# Substitutions in a nanobody against protein DGCR6

The target was protein DGCR6 from Bdelloidea.

Target sequence: MNNQLDATQRREYLSKQLNNLIRDLPPKYQERYQQHGFRNQLISSLLDGTVFSIVQGLQEIQSLAEKNLSNERNRLVKITKEQENDLIRKHREDEQRCADRPQHLNLLQAANKRELEAFLKRTNEEQQRFDMKVILELDQKVLEQQTTLEKAGVPFMYATNKPNDVRLQMFTLEFIQKLSQSLPPSFNL

Starting nanobody, numbered sequentially along the chain: QLQLVESGGGLVQAGGSMRLSCAASGTSLIFAIGWHRQAPGKQRELVARIYPSITSYDDSVKGRFTISRDNTKNTVYLQMNSLKVEDTAVYYCAASTGSGWWSARLAFDYWGQGTQVTVSS

A model of the two together, with the target as the first chain:
């Protein structure tokens, strides 16, 4: 026997579940879903199941990008730390060789201090450039995801960095993820 | 591994300003940082969040509080202006090493010890 839901039954299921999720929001976000048919637009966007797959795919792409950036940063930090330790070791050894000749030790210590300061400045600037790259890449990926979801018909999705807009987008994504996790087998397309 | 240390709390008069700092140390790349607060007898609530340059705020603090990040010091700030008595709470810094913008209620993996903010009338 056919145990798959038809489109009307899928709509009714999603409507009930979405109402429960919206009820937990602060009142002003609940009002946003009531305006302009956005609640019904969200339900309609989910009926054929493709938005659930799109959201899962976007989430996986984001996680991979973040993992790759994290691994690259860890590699750079490790290399810089090894270079710093080598420099400090060299300075200690050179100063020990001058321990019995105090007329030169003060000059050597001043030169070593300047060399370490220059190294720390240069490597800090390199770290700043990497961390700025991370910010730019992640912001670009969020923009691409906003655009993809907008084209898929998900309400509230458009390119923006306005805090209230982003907050509503994040609630909408949370709802899509929760709905995806709770789909009955008979919903499946 | 990641450690978070808050600083900057204290006593301030209503209408005043205060800046909290959250210094992070460790090897992990931090994707999202949130400031939370817990008033006596109330649940802990997210006040402000930053994910690279994208921010979000609780409505009770919007326009008064600003979260910002200093990547050169691995430090996040919460600038609190026009403080009210109801802002009195322990403020916690929290960080996530996971995908930050996907969830309004992002689970934070690392927490600081908290810093007390007291606003007197």
């Amino acid at each position: 026997m056919n145990n798959q839901l038809d489109a009307t039954q899928r709509r009714e299921y999603l409507s009930k579940q979405l109402n429960n999720l919206i009820r937990d929001l602060p009142p002003k976000y609940q009002e946003r879903y009531q305006q302009h048919g956005f609640r019904n637009q969200l339900i309609s966007s989910l009926l054929d199941g493709t938005v659930f797959s799109i959201v899962q795919g976007l989430q996986e792409i984001q996680s991979l990008a973040e993992k790759n950036l994290s691994n690259e940063r860890n590699r750079l930090v490790k290399i810089t730390k090894e270079q710093e330790n080598d420099l400090i070791r060299k300075h200690r050894e050179d100063e020990q060789r001058c321990a019995d000749r105090p007329q030169h030790l003060n000059l050597l210590q001043a030169a070593n201090k300047r060399e370490l300061e220059a190294f720390l400045k240069r490597t800090n600037e390199e770290q700043q450039r990497f961390d700025m790259k991370v910010i730019l890449e992640l912001d670009q990926k969020v923009l691409e995801q906003q655009t993809t979801l907008e084209k898929a018909g998900v309400p509230f999705m458009y390119a923006t960095n306005k805090p209230n807009d982003v907050r509503l987008q994040m609630f909408t994504l949370e709802f899509i993820q929760k709905l995806s996790q709770s789909l009955p087998p008979s919903f499946n397309l | 591994q990641l450690q978070l240390v808050e600083s900057g709390g204290g006593l301030v008069q209503a209408g005043g300003s205060m800046r909290l700092s959250c210094a992070a140390s460790g090897t992990s790349l931090i994707f999202a940082i949130g400031w939370h607060r817990q008033a006596p007898g109330k649940q802990r609530e997210l006040v402000a969040r930053i994910y690279p340059s994208i921010t979000s705020y609780d409505d009770s603090v919007k326009g008064r509080f600003t979260i910002s990040r200093d990547n050169t010091k691995n430090t996040v700030y919460l600038q609190m202006n026009s403080l009210k008595v109801e802002d009195t709470a322990v403020y916690y810094c929290a960080a996530s090493t996971g995908s930050g913008w996907w969830s309004a209620r992002l689970a934070f993996d690392y927490w600081g010890q908290g810093t007390q903010v007291t606003v007197s009338s």

All structures and binding outcomes here came from computation, not measurement.

## Step 1: Thr27 to Val

Changing Thr27 to Val in the binder's CDR1 caused a large predicted loss. Threonine had only grazed target Arg73 and Asn74, and the variant could not be placed reliably. Valine swaps a hydroxyl for a methyl group, but such marginal contacts did not explain the effect.

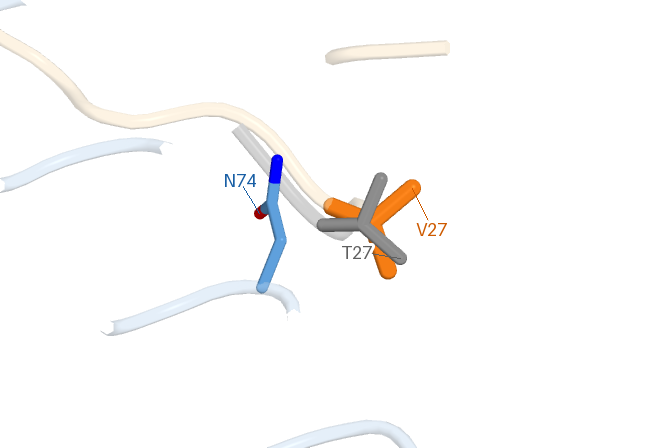
Thr27 to Val overlaid on the baseline pose near target Asn74, with the old side chain gray, the new one orange and the target blue. Dashes in these pictures mark polar contacts in a single prediction; only those that persist from model to model count as bonds in the text.

## Step 2: Pro52 to Tyr

Pro52 to Tyr, in CDR2, made a poorer predicted binder. Proline had rested against target Ile135 and Leu138, whereas tyrosine yielded no dependable pose. This hydrophobic patch may leave too little room for an aromatic ring.

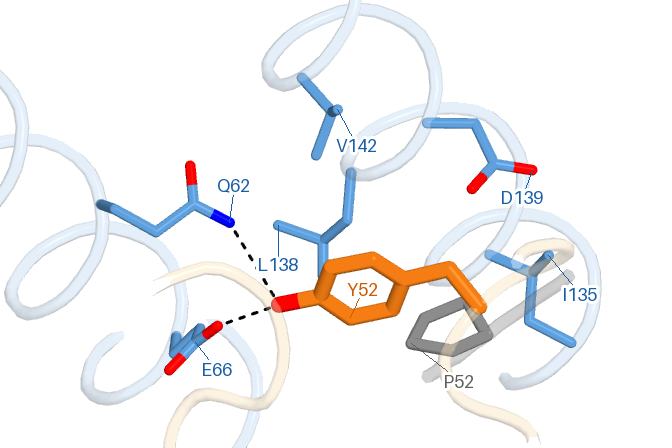
Pro52 to Tyr among target Gln62, Glu66, Ile135, Leu138, Asp139 and Val142.

## Step 3: Trp101 to Met

In CDR3, Trp101 to Met brought a predicted loss. Tryptophan had packed against target Val142, Gln146, Met170 and Leu173 while hydrogen bonding to Gln145. The variant's placement was uncertain, but methionine, though hydrophobic, probably could not replace the broad indole ring and its hydrogen bond donor.

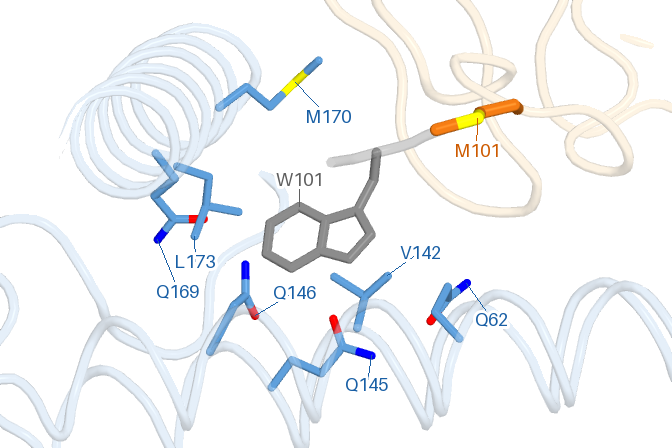
Trp101 to Met overlaid on the baseline pose, with target Val142, Gln145, Gln146, Met170 and Leu173.

## Step 4: Ala104 to Val

A large predicted loss followed Ala104 to Val in CDR3. Alanine's methyl group had lain against target Met170 and Phe171, and no convincing complex emerged with valine. The branched side chain may have been too bulky for that close approach.

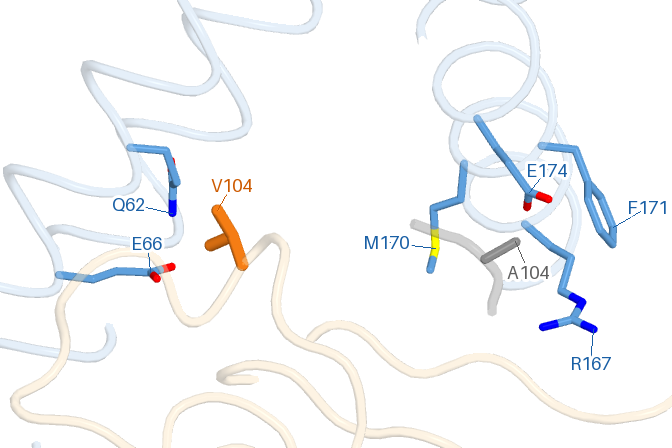
Ala104 to Val overlaid on the baseline pose, near target Arg167, Met170, Phe171 and Glu174.

## Step 5: Gly98 to Asp

Gly98 to Asp, also in CDR3, gave a predicted gain and became the new baseline, the design to beat. Both residues merely brushed target Glu66, so direct contact did not explain it. Elsewhere, binder Tyr51 gained packing against target Glu66 and binder Pro52 against target Asp139, while binder Trp102 and Ala104 lost target Gln62 and Met170, respectively. Replacing a flexible glycine may have favored a different loop shape.

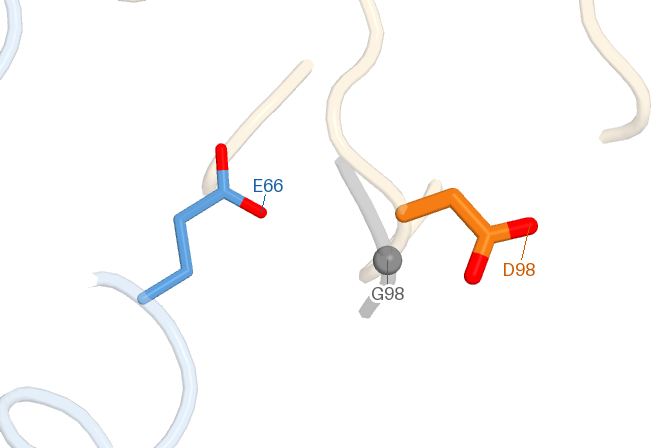
Gly98 to Asp beside target Glu66.

## Step 6: Trp102 to Gln

With Trp102 to Gln in CDR3, the nanobody became a much poorer predicted binder. The indole had spanned target Val55, Leu58, Gln59, Gln145 and Leu173. Glutamine gave no trustworthy pose and, being smaller and more polar, presumably could not cover this partly hydrophobic surface.

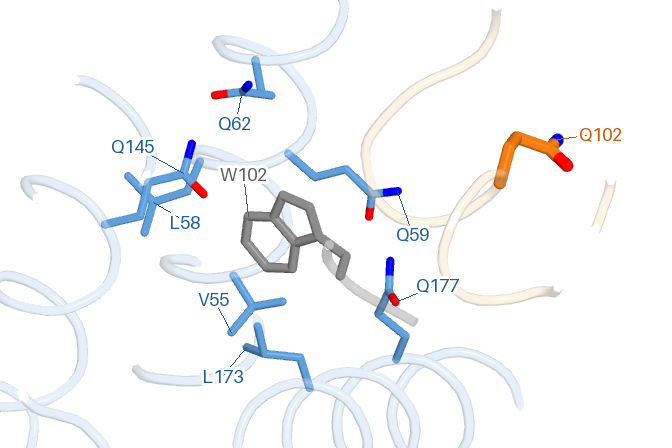
Trp102 to Gln overlaid on the baseline pose, with target Val55, Leu58, Gln59, Gln145 and Leu173.

## Step 7: Asp58 to Trp

The CDR2 substitution Asp58 to Trp produced a large predicted loss. Aspartate had made only glancing contact with target Arg167, and the variant's position was unresolved. Removing a negative charge near arginine, or adding so much bulk, may have been responsible.

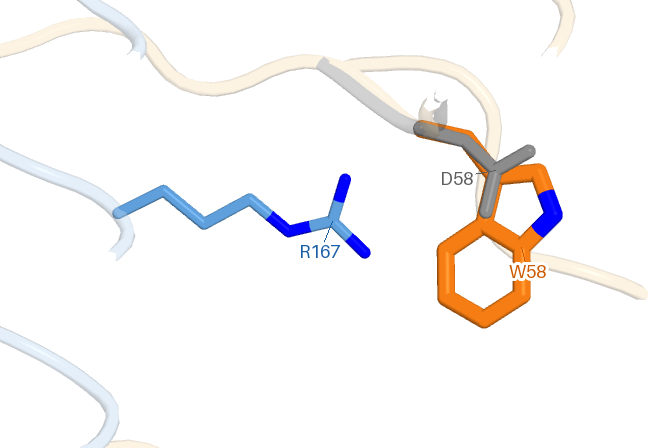
Asp58 to Trp overlaid on the baseline pose, beside target Arg167.

## Step 8: Trp102 to Val

Trp102 to Val led to a large predicted loss. No reliable pose replaced the one in which tryptophan reached from target Val55 and Leu58 across to Leu173. Since valine is nonpolar but short, hydrophobicity alone appeared insufficient at this CDR3 position.

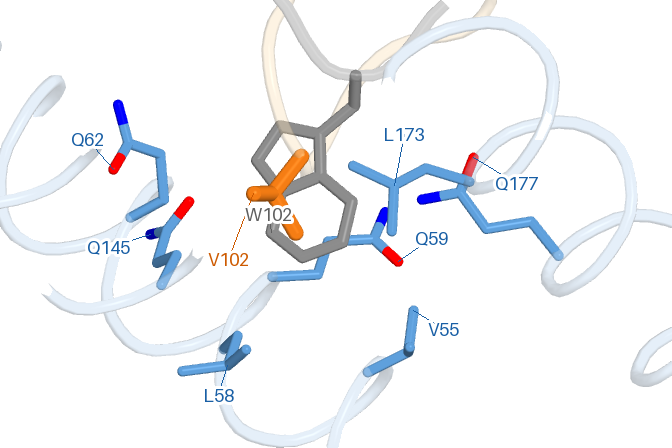
Trp102 to Val among target Val55, Leu58, Gln59, Gln145 and Leu173.

## Step 9: Ser28 to Thr

Ser28 to Thr in CDR1 made a better predicted binder and joined Asp98 in the baseline. Like serine, threonine only skimmed target Arg73. However, binder Thr27 gained a backbone hydrogen bond to that arginine, binder Phe31 reached target Val134, and binder Asp59 hydrogen bonded to target Tyr29, although binder Trp102 lost target Gln145. Threonine's branching may have steadied the loop, helping its neighbors engage.

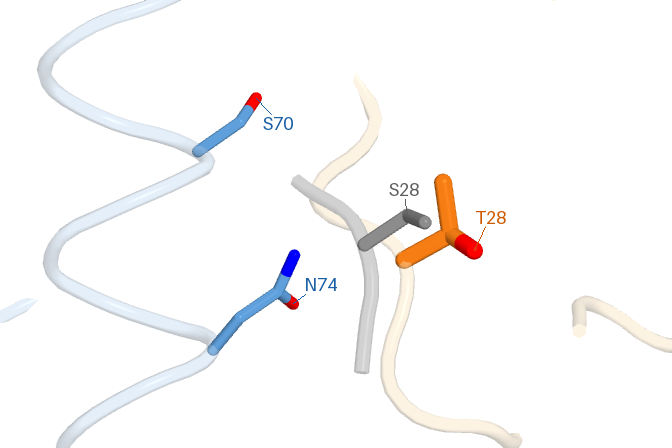
Ser28 to Thr near target Ser70 and Asn74.

## Step 10: Phe31 to Asn

A much poorer predicted binder resulted from Phe31 to Asn in CDR1. The phenyl ring had covered target Glu66, Val134 and Leu138, while the variant lacked a credible pose. A short polar amide was probably a poor match for the valine and leucine.

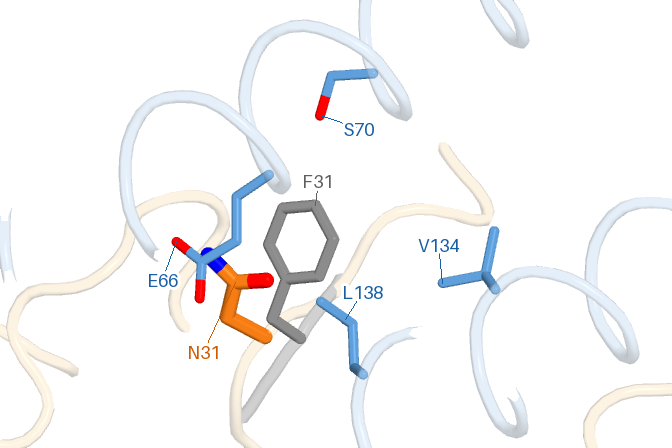
Phe31 to Asn overlaid on the baseline pose, with target Glu66, Ser70, Val134 and Leu138.

## Step 11: Pro52 to His

Pro52 to His in CDR2 incurred a large predicted loss. Proline had been seated against target Ile135, Leu138 and Asp139, and histidine left the binding mode uncertain. As with tyrosine, crowding was plausible, perhaps compounded by imidazole's polarity.

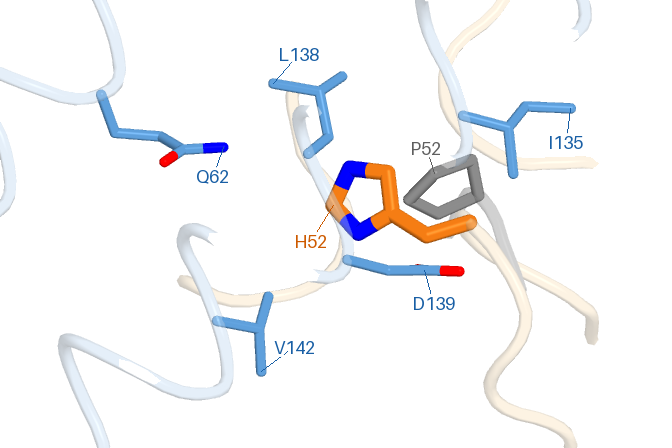
Pro52 to His among target Gln62, Ile135, Leu138, Asp139 and Val142.

## Step 12: Phe31 to His

Changing Phe31 to His gave a predicted loss. Histidine kept the contact with target Glu66 but gave up Val134 and Leu138, and CDR3 contacts shifted as well. Together with the asparagine result, this suggested that the CDR1 position needed a hydrophobic surface as well as a ring shape.

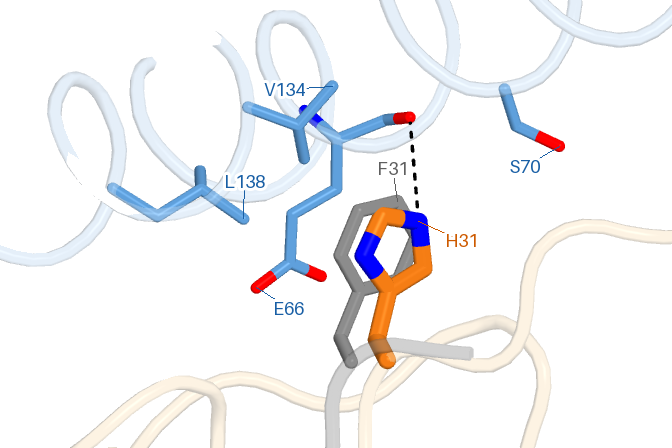
Phe31 to His with target Glu66, Ser70, Val134 and Leu138.

## Step 13: Ile54 to Leu

Ile54 to Leu, in CDR2, yielded a much poorer predicted binder. Isoleucine had nestled against target Val142 and Val166, and the variant could not be positioned with confidence. These isomers differ in where they branch, so precise shape probably mattered.

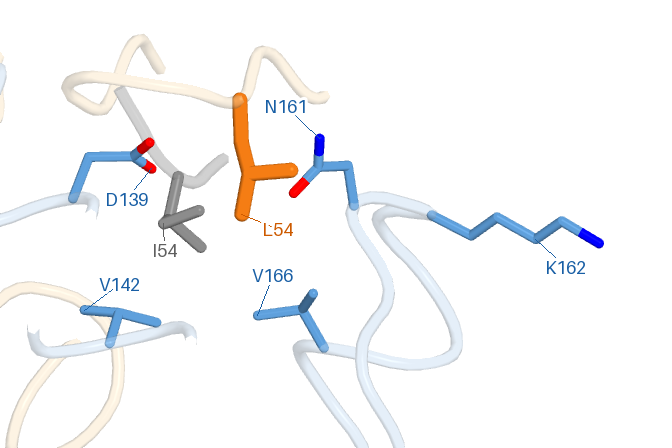
Ile54 to Leu among target Asp139, Val142, Asn161, Lys162 and Val166.

## Step 14: Tyr51 to Asn

The predicted loss from Tyr51 to Asn in CDR2 was large. Tyrosine had hydrogen bonded to target Gln62 and Glu66 and packed against Glu66, Leu138 and Val142. Asparagine gave no secure pose; although it can form hydrogen bonds, it likely lacked both the reach and the packing surface.

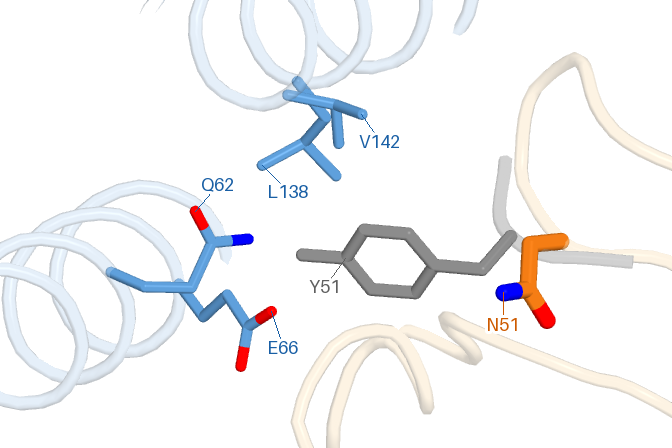
Tyr51 to Asn with target Gln62, Glu66, Leu138 and Val142.

## Step 15: Arg49 to Val

Arg49 to Val in CDR2 caused a large predicted loss. Arginine had lightly touched target Met170, whereas valine made no consistent contact. CDR3 gained contacts, but binder Tyr51 and Pro52 lost packing against target Glu66 and Asp139, respectively, and binder Asp59 lost its hydrogen bond to target Tyr29. Arginine may therefore have supported the surrounding binder structure.

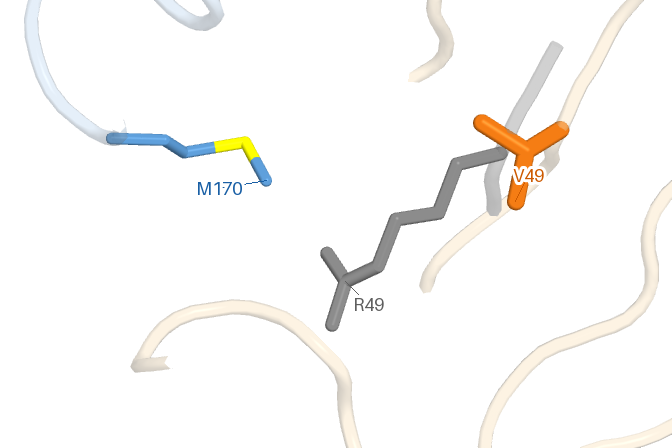
Arg49 to Val beside target Met170.

## Step 16: Trp102 to Ser

Trp102 to Ser left a far poorer predicted binder. In this baseline, the CDR3 tryptophan had contacted target Val55, Gln59, Met170, Leu173 and Gln177. Serine, like glutamine and valine, produced no well-defined complex, consistent with a need for a large side chain.

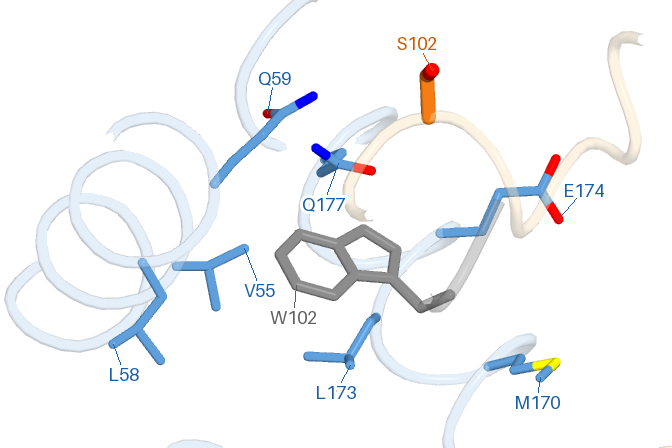
Trp102 to Ser overlaid on the baseline pose, with target Val55, Gln59, Met170, Leu173 and Gln177.

## Step 17: Gly100 to Pro

Predicted binding was essentially unchanged by Gly100 to Pro in CDR3, which was not kept. Glycine's backbone hydrogen bond to target Glu66 gave way to packing against target Gln59, and binder Asp98 came close to the like-charged Glu66. Proline has no backbone amide hydrogen to donate, but its new packing may have offset the costs.

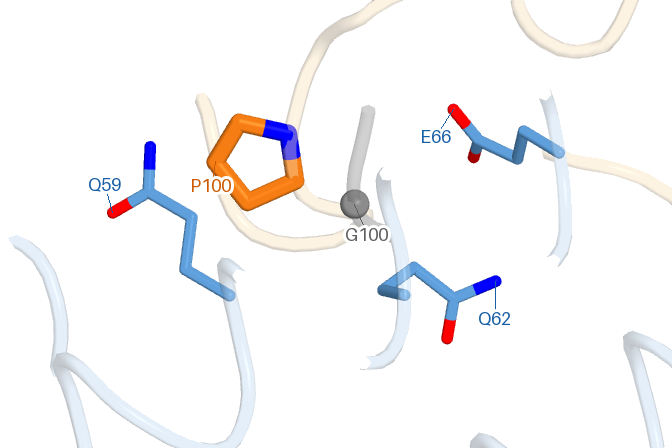
Gly100 to Pro near target Gln59, Gln62 and Glu66.

## Step 18: Pro52 to Ala

Pro52 to Ala in CDR2 brought a predicted gain and entered the baseline. Alanine retained packing against target Ile135 and Leu138 but not Asp139. Binder Lys62 was no longer close to the like-charged target Lys28, and binder Asn71 lost contact with target Ile135. A methyl group may have fitted where aromatic rings could not, while relaxing proline's backbone constraint.

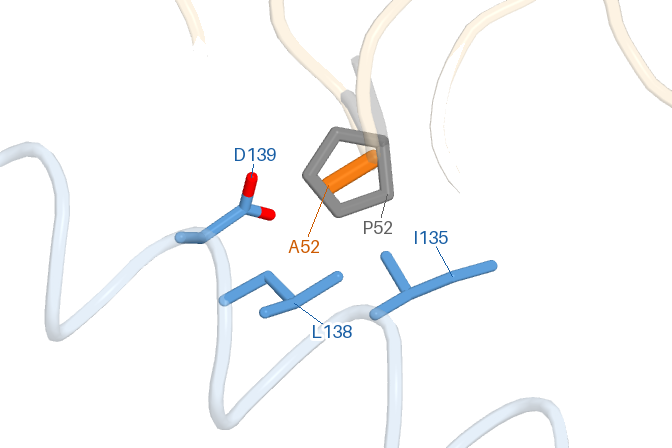
Pro52 to Ala with target Ile135, Leu138 and Asp139.

## The resulting design

The best design combined Gly98 to Asp, Ser28 to Thr and Pro52 to Ala. It was a far better predicted binder than the start, with a confidently modelled interface.

Final sequence: QLQLVESGGGLVQAGGSMRLSCAASGTTLIFAIGWHRQAPGKQRELVARIYASITSYDDSVKGRFTISRDNTKNTVYLQMNSLKVEDTAVYYCAASTDSGWWSARLAFDYWGQGTQVTVSS

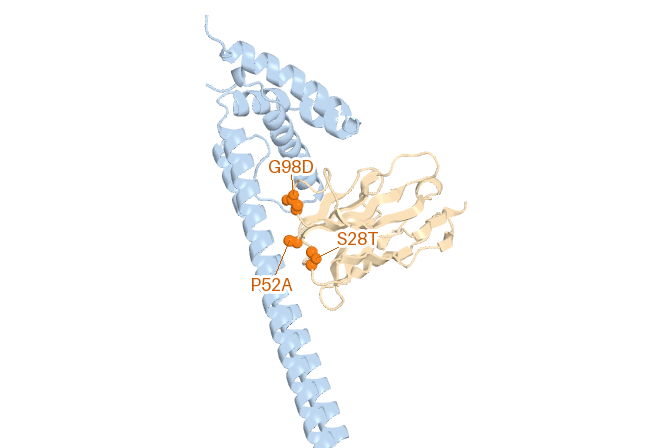
The whole final complex, with the target pale blue, the binder pale orange and side chains differing from the start as orange spheres.

## What the predictions favored

The predictions favored large aromatic side chains against this mostly helical site. Binder Trp101 and Trp102 shared target Met170 and Leu173 and hydrogen bonded to target Gln145 and Gln177, respectively. Binder Phe31 covered target Val134 and Leu138, while binder Tyr51 combined packing with hydrogen bonds to target Gln62 and Glu66. Every smaller replacement tried at these positions brought a predicted loss.

Around them, the preferred binder residues were small alanines at 52 and 104, isoleucine at 54, and polar partners for the target's charges. In the final model, binder Ser53 hydrogen bonded to target Asp139, and binder Asp58 and Arg105 formed salt bridges with target Arg167 and Glu174, respectively, although Ser53 and Arg105 were never varied. Binder Thr28 and Asp98 seemed to help indirectly.

The predictions argued against shrinking the aromatic anchors, adding bulk at binder positions 52, 58 or 104, and assuming that residues with little direct contact, such as binder Thr27 and Arg49, could be freely replaced.